# Mutations in a minibinder modelled against leucine-responsive regulatory protein

Target, leucine-responsive regulatory protein: MTEIGLDRTDRKILAELQRDGRLSNQELAERVSLSPSPCLRRVRRLEEQGYIKRYAALVDAKKVGLGLLAYVTIRLNKHVGGSHAPMADFHSDVQLWPEVVECYAMSGDMDYLLRIQVEDLAHFSRFAMDTLMLHPAVVDMKSFFALQQIKETTELRV

Starting binder, 70 residues: SSEEENEIRIKAEIMEILNELAKALKSGDIKKLKELLERAKELKEEANPELAGTLQEIIDFIEGVIAALQ

The target site comprised a helical stretch from Leu121 to Leu134, a loop including His135 and Val138, and a strand from Val139 to Phe145. Binder helix 1 ran across all three, while helix 3 met the helical stretch. All structures and outcomes were computed, by predicting each complex and assessing its interface, and none was measured. Each design was made from the best one so far, called the parent. Mutations always refer to the binder.

## Design 1: Met15→Val and Phe61→Val

In the Met15→Val, Phe61→Val variant, predicted recognition of the target was poorer than in the parent. Val15 kept target Ser143 and Phe145 but no longer reached Phe124 or Phe144, and Val61 kept target Met129 but lost Leu134. Shortening both side chains probably left hydrophobic surface uncovered.

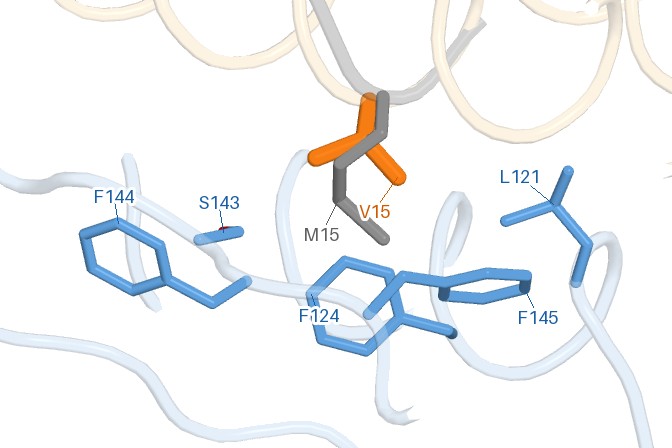
Met15→Val near target Phe124, Phe144 and Phe145, with the old side chain gray, the new one orange and target residues blue. The close-ups each come from a single predicted structure, whose polar contacts are dashed; the text counts only contacts that most of the models share.

## Design 2: Leu18→Tyr and Lys26→Ala

Together, Leu18→Tyr and Lys26→Ala greatly weakened the predicted interaction. The variant could not be placed reliably, so its contacts were unknown. In the parent, Leu18 lay against target Phe124, Ser125, Met129 and Met133, where a larger, polar-tipped ring may not fit. Alanine also removed the amine through which Lys26 had hydrogen-bonded to the backbone of target Met133, His135 and Val138.

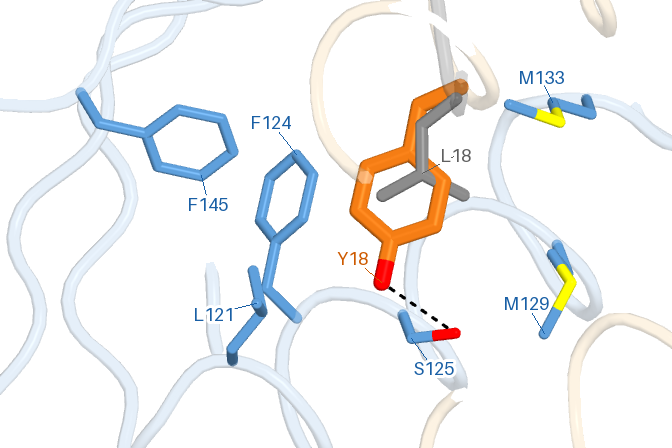
Leu18→Tyr with target Phe124, Ser125, Met129 and Met133.

## Design 3: Met15→Phe and Leu25→Lys

Incorporating Met15→Phe and Leu25→Lys was predicted to boost affinity. Phe15 retained the methionine's contacts and added target Ala70 and Leu121, suggesting that a broad ring suited this aromatic patch. Lys25 exchanged leucine's nonpolar contact with target Met133 for a hydrogen bond to its backbone. Either could have contributed, and this design became the parent.

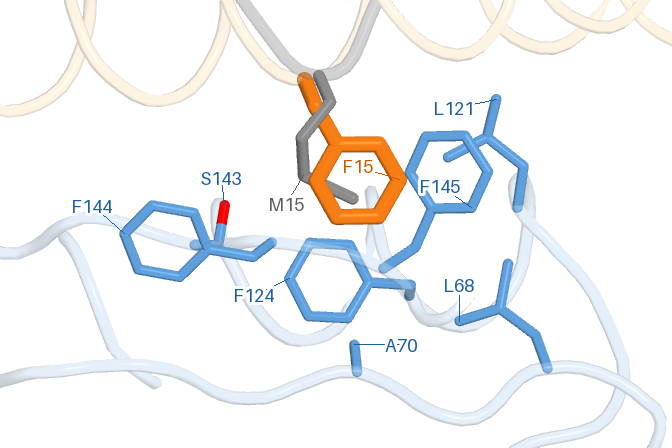
Met15→Phe among target Ala70, Leu121, Phe124 and Phe145.

## Design 4: Ile8→Val and Leu21→Lys

Following Ile8→Val and Leu21→Lys, the target was expected to be bound far worse than by the parent. No dependable arrangement of the complex emerged. Ile8 had only grazed target Phe145 and Leu147, whereas Leu21 had rested against target Met133. A charge beside that methionine was a plausible cause, though it was not tested alone.

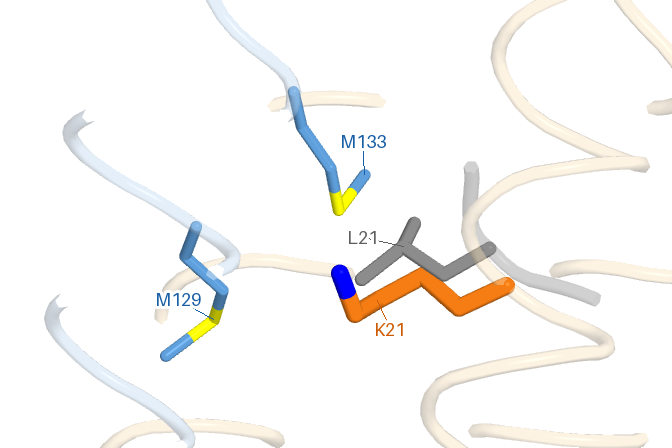
Leu21→Lys beside target Met129 and Met133.

## Design 5: Ala22→Lys and Lys25→Arg

The binder bearing Ala22→Lys and Lys25→Arg engaged the target far less tightly than the parent in the model. Lys22 kept alanine's contacts with target Met133 and Met141, reached Val138 and Val139, and hydrogen-bonded to the backbone of Met133 and Val138. Arg25 preserved its predecessor's hydrogen bond. These contacts did not explain the loss, although burying a charge at position 22 may have been costly.

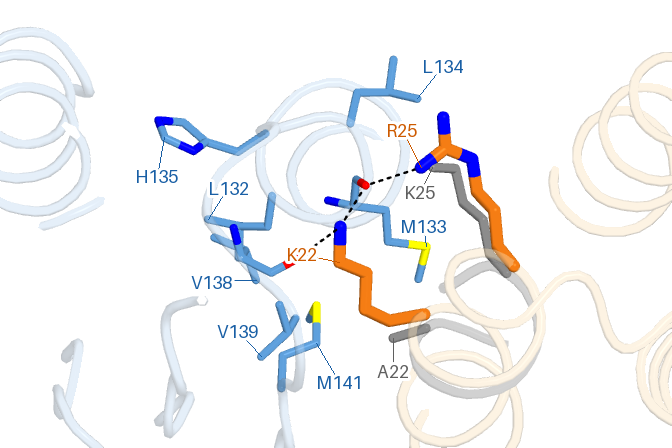
Ala22→Lys and Lys25→Arg near target Met133, Val138 and Met141.

## Design 6: Asn19→His and Ala22→Ile

According to the structural model, Asn19→His with Ala22→Ile sharply decreased binding. Asn19 had hydrogen-bonded to the backbone and side chain of target Ser143, whereas His19 bonded to the backbone of Met141 instead. Ile22 added target Val138 and Asp140, but binder Phe15 lost target Ala70 and binder Lys25 lost its hydrogen bond. The bulkier pair may have shifted helix 1.

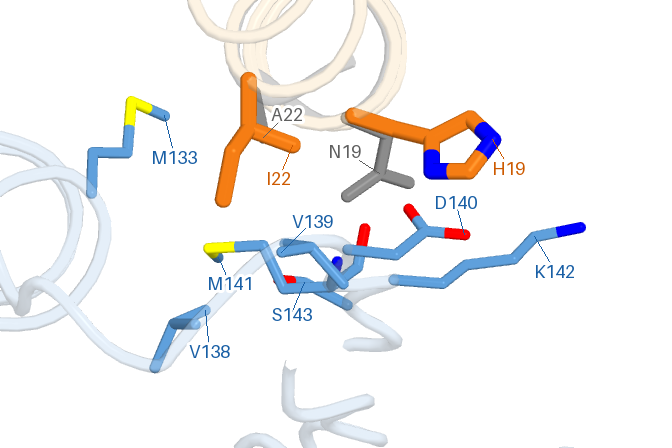
Asn19→His and Ala22→Ile along target Val138 to Ser143.

## Design 7: Lys11→Thr and Leu51→Phe

In the Lys11→Thr, Leu51→Phe variant, predicted recognition improved over the parent. Thr11 kept lysine's contact with target Leu121 and added Phe145, while Phe51 turned a marginal contact with Leu121 into a firm one. Binder Ala12 also met target Phe145, although binder Asn19 lost its bond to the Ser143 side chain. A small, uncharged residue at position 11 plausibly suited these nonpolar neighbours. Both mutations were carried forward.

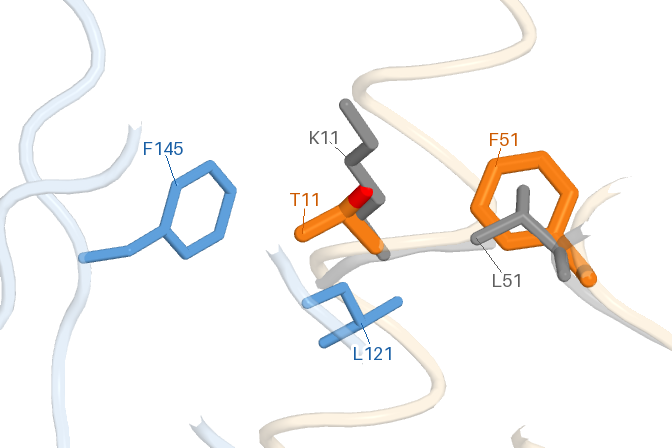
Lys11→Thr and Leu51→Phe with target Leu121 and Phe145.

## Design 8: Asn19→Asp and Ala22→Met

The combination of Asn19→Asp and Ala22→Met strengthened the predicted interaction. Asp19 kept the hydrogen bond to the target Ser143 backbone and restored the one to its side chain, while lying near target Lys142, a complementary charge. Met22 extended beyond target Met133 and Met141 to Leu132, Val138, Val139 and Asp140. Its flexible, uncharged chain probably filled space that alanine had left open. This design became the parent.

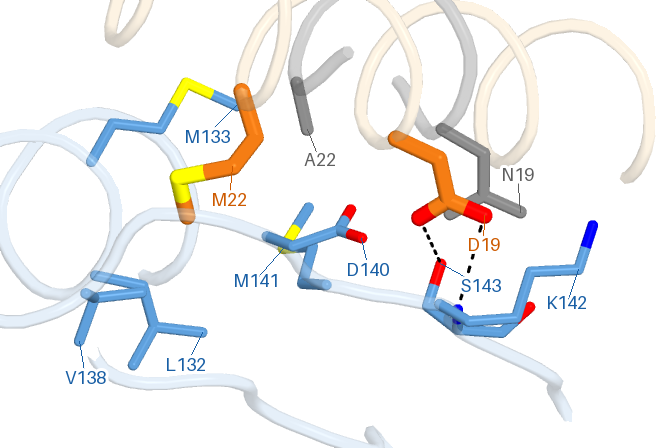
Asn19→Asp and Ala22→Met with target Leu132, Met133, Met141 and Ser143.

## Design 9: Met22→Arg and Lys26→Arg

Introducing Met22→Arg and Lys26→Arg was predicted to reduce affinity greatly. Arg22 took over the backbone hydrogen bonds that Lys26 had made to target Met133, His135 and Val138, but kept only Met133 and Met141 from methionine's packing. Arg26 touched only target Val139, and binder Lys25 lost its hydrogen bond. The transferred bonds apparently could not compensate for the lost packing.

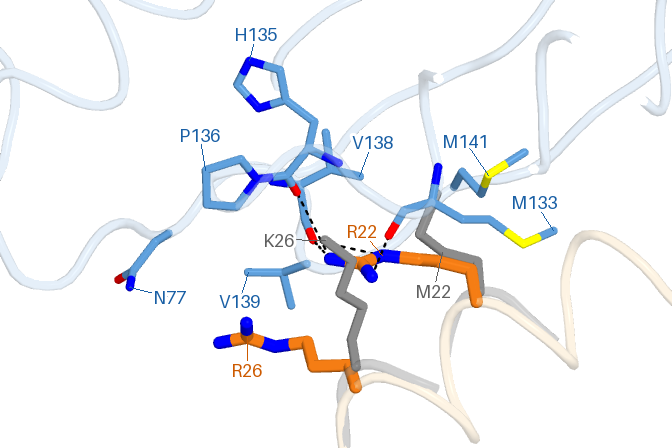
Met22→Arg and Lys26→Arg near target Met133, His135, Val138 and Val139.

## Design 10: Glu42→Lys and Phe51→Leu

After Glu42→Lys and Phe51→Leu, the target was expected to be bound about as well as by the parent, which was retained. Position 42, on helix 2, stayed clear of the target, and Leu51 again only brushed target Leu121. This suggested that Phe51 was dispensable and that Thr11 mattered more in design 7, although neither was isolated.

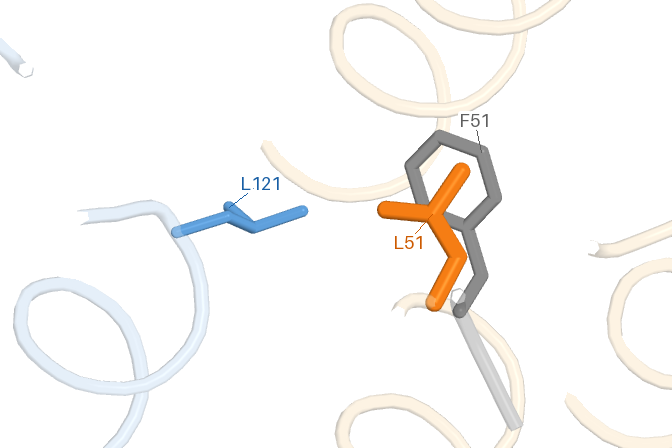
Phe51→Leu beside target Leu121.

## Design 11: Lys26→Trp and Thr54→Val

The binder bearing Lys26→Trp and Thr54→Val was modelled to engage the target about as tightly as the parent. Trp26 gave up lysine's backbone hydrogen bonds and lay against target Asn77 and Val139. Val54 settled against target Ala122, which threonine had scarcely reached. New packing may have offset the lost bonds. Neither mutation was kept.

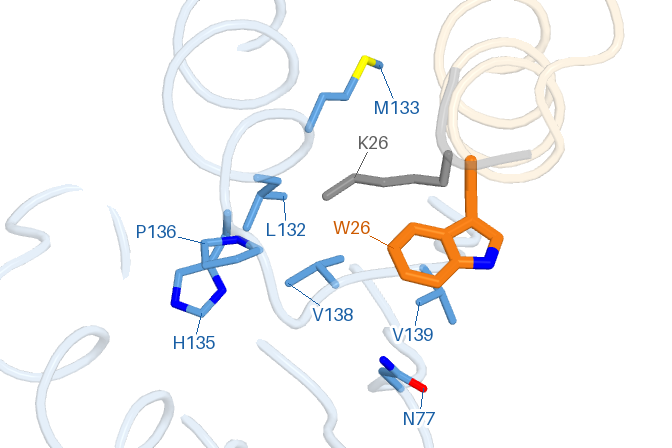
Lys26→Trp with target Asn77, Met133, Val138 and Val139.

## Design 12: Ile58→Phe and Phe61→Tyr

In the structural model, Ile58→Phe with Phe61→Tyr decreased binding. Phe58 added target Ser125 to its Met129 contact, and Tyr61 hydrogen-bonded to the Met129 backbone but lost Leu134. Binder Leu18 gained target Ala128 but lost Met129, and binder Glu57 no longer rested against target Arg126. Extra bulk on helix 3 may have disturbed neighbouring contacts.

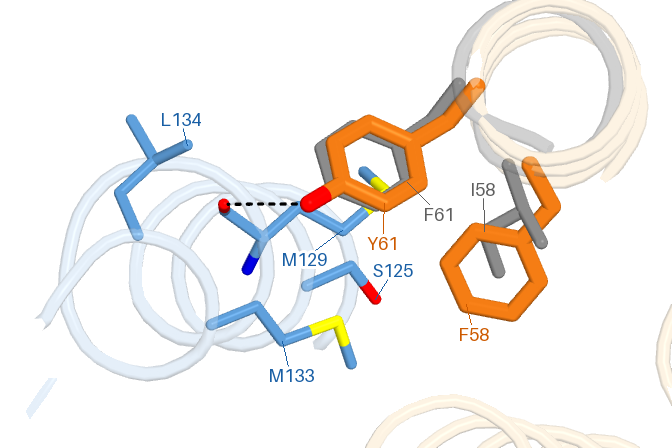
Ile58→Phe and Phe61→Tyr with target Ser125, Met129 and Leu134.

## Design 13: Leu21→Ser and Met22→Trp

In the Leu21→Ser, Met22→Trp variant, predicted recognition was far poorer than in the parent. Ser21 lost leucine's contact with target Met133. Trp22 kept most of methionine's contacts but not target Leu132, and binder Lys26 lost its bonds to target Met133 and His135. Both the uncovered nonpolar surface and the rigid indole could have contributed.

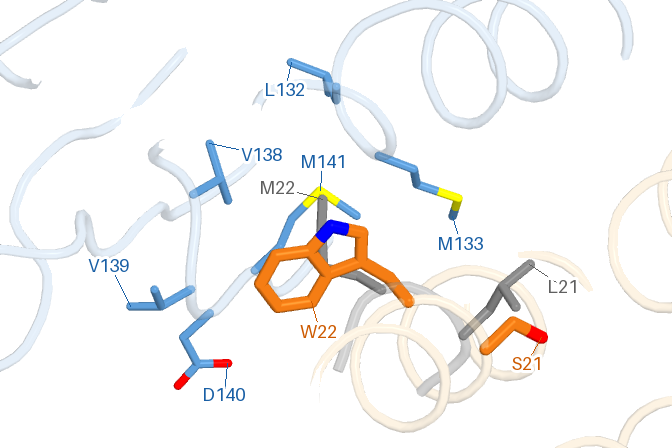
Leu21→Ser and Met22→Trp near target Leu132, Met133 and Met141.

## Design 14: Phe15→Arg and Met22→Arg

Pairing Phe15→Arg with Met22→Arg severely weakened the predicted interaction, and the binder's position became uncertain. Both original residues had made broad hydrophobic contacts, Phe15 around target Phe124 and Phe145, and Met22 around Met133 and Met141. Charged guanidinium groups were probably hard to accommodate in such surroundings.

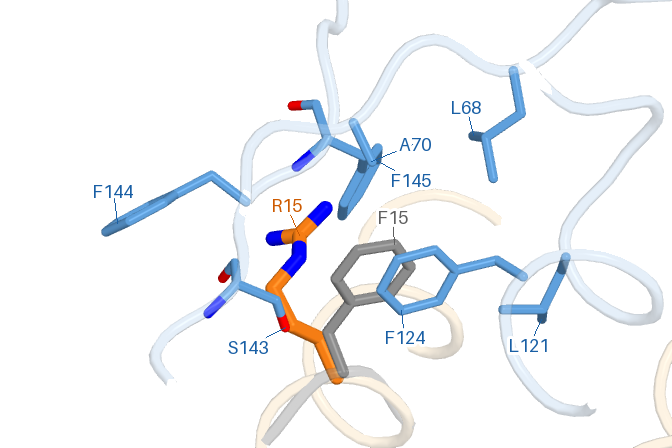
Phe15→Arg, overlaid on the parent's pose, with target Leu121, Phe124 and Phe145.

## Design 15: Leu21→Trp and Lys26→Arg

Incorporating Leu21→Trp and Lys26→Arg was predicted to lower affinity markedly. Trp21 reached target Met129 as well as Met133, but binder Leu18 lost both, as though displaced. Arg26 traded lysine's hydrogen bonds for a bond to the target Val139 backbone and approached target Arg75, a potentially repulsive neighbour.

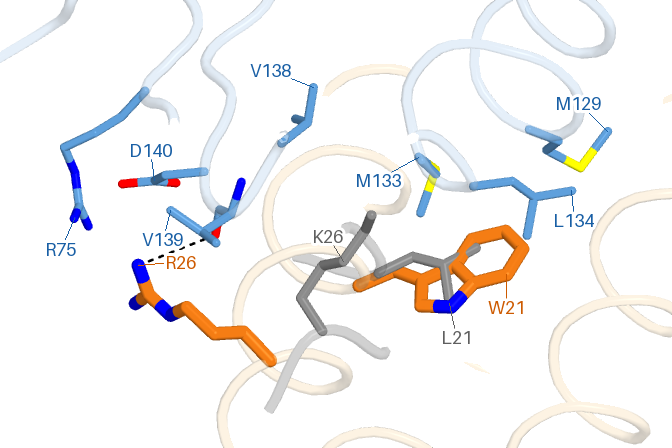
Leu21→Trp and Lys26→Arg with target Arg75, Met129, Met133 and Val139.

## Design 16: Asp19→Tyr and Glu57→Gln

Following Asp19→Tyr and Glu57→Gln, the target was expected to be bound much worse than by the parent. Tyr19 touched target Lys142 but lost all bonding to Ser143, and binder Leu18, Met22 and Lys26 also shed contacts. Gln57 still lay against target Arg126, without a complementary charge. As with histidine, a ring at position 19 seemed unable to replace a short hydrogen-bonding side chain.

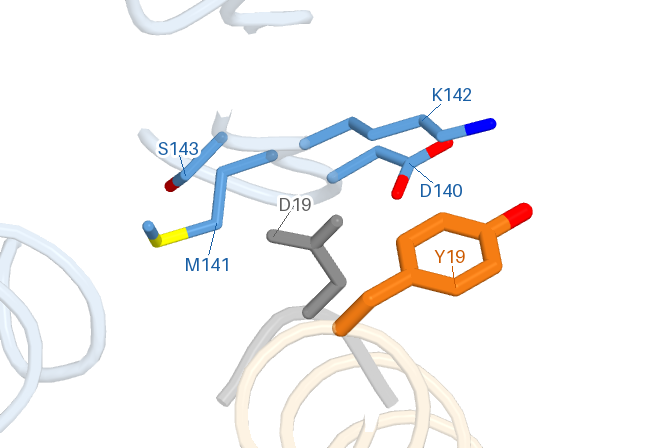
Asp19→Tyr beside target Lys142 and Ser143.

## Design 17: Leu18→Tyr and Phe61→Leu

The binder bearing Leu18→Tyr and Phe61→Leu was predicted to engage the target far less tightly than the parent. Its placement was unresolved, as in design 2, which also carried Tyr18. The recurrence implicated tyrosine, although shrinking Phe61 may also have cost contact with target Met129, Met133 and Leu134.

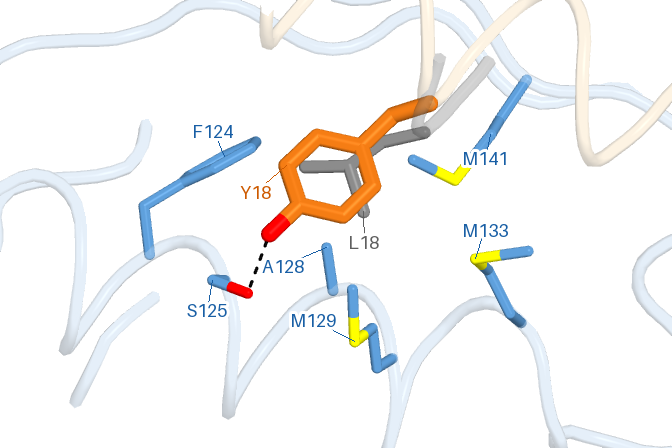
Leu18→Tyr among target Phe124, Ala128, Met129 and Met133.

## Design 18: Ile14→Val and Leu18→Ile

According to the structural model, Ile14→Val with Leu18→Ile left binding essentially unaffected. Val14 still touched target Leu121, and Ile18 exchanged target Met129 for Met141 while keeping Phe124, Ser125 and Met133. Aliphatic residues of similar size appeared to be tolerated, and the parent was retained.

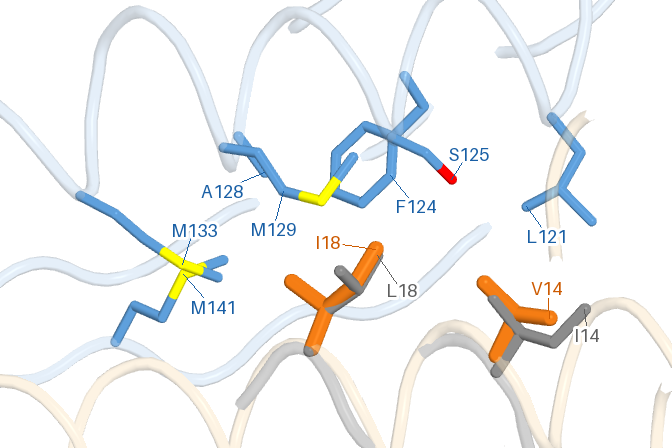
Ile14→Val and Leu18→Ile with target Leu121, Phe124, Met129 and Met141.

## Final design and preferences of the target

Design 8 was the best overall, with a confidently modelled interface and far better predicted binding than the starting binder. It carried Lys11→Thr, Met15→Phe, Asn19→Asp, Ala22→Met, Leu25→Lys and Leu51→Phe.

Final sequence: SSEEENEIRITAEIFEILDELMKAKKSGDIKKLKELLERAKELKEEANPEFAGTLQEIIDFIEGVIAALQ

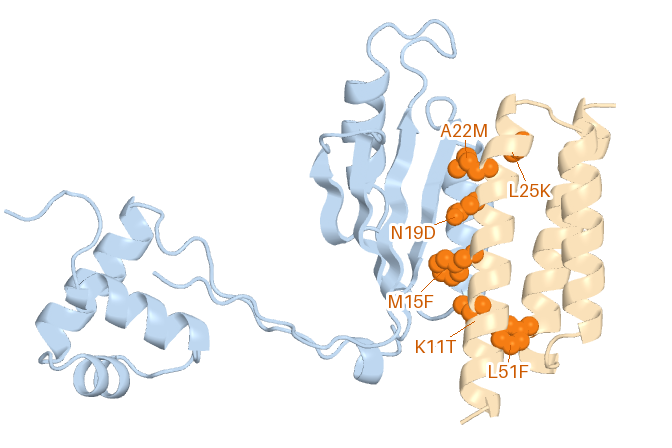
The final complex, with the target pale blue, the binder pale orange and side chains that differ from the start as orange spheres.

Because mutations came in pairs, preferences at single positions remained inferences. The predictions favored a hydrophobic face on binder helix 1: phenylalanine at 15 against target Phe124 and Phe145, leucine or isoleucine at 18, leucine at 21 against target Met133, and flexible methionine at 22 between target Met133 and Met141. Around it they favored threonine at 11, a short hydrogen-bond acceptor such as aspartate at 19 for target Ser143, and lysines at 25 and 26 for the target backbone, though tryptophan was tolerated at 26. On helix 3, they favored retaining Glu57 near target Arg126, and Ile58 and Phe61 over target Met129.

The predictions argued against positive charge at binder positions 15, 21 and 22, rings at 18 and 19, arginine at 26, and poorly matched shapes at 21 and 22. Added contacts or hydrogen bonds were no guarantee of better predicted binding, particularly when neighbouring residues lost theirs.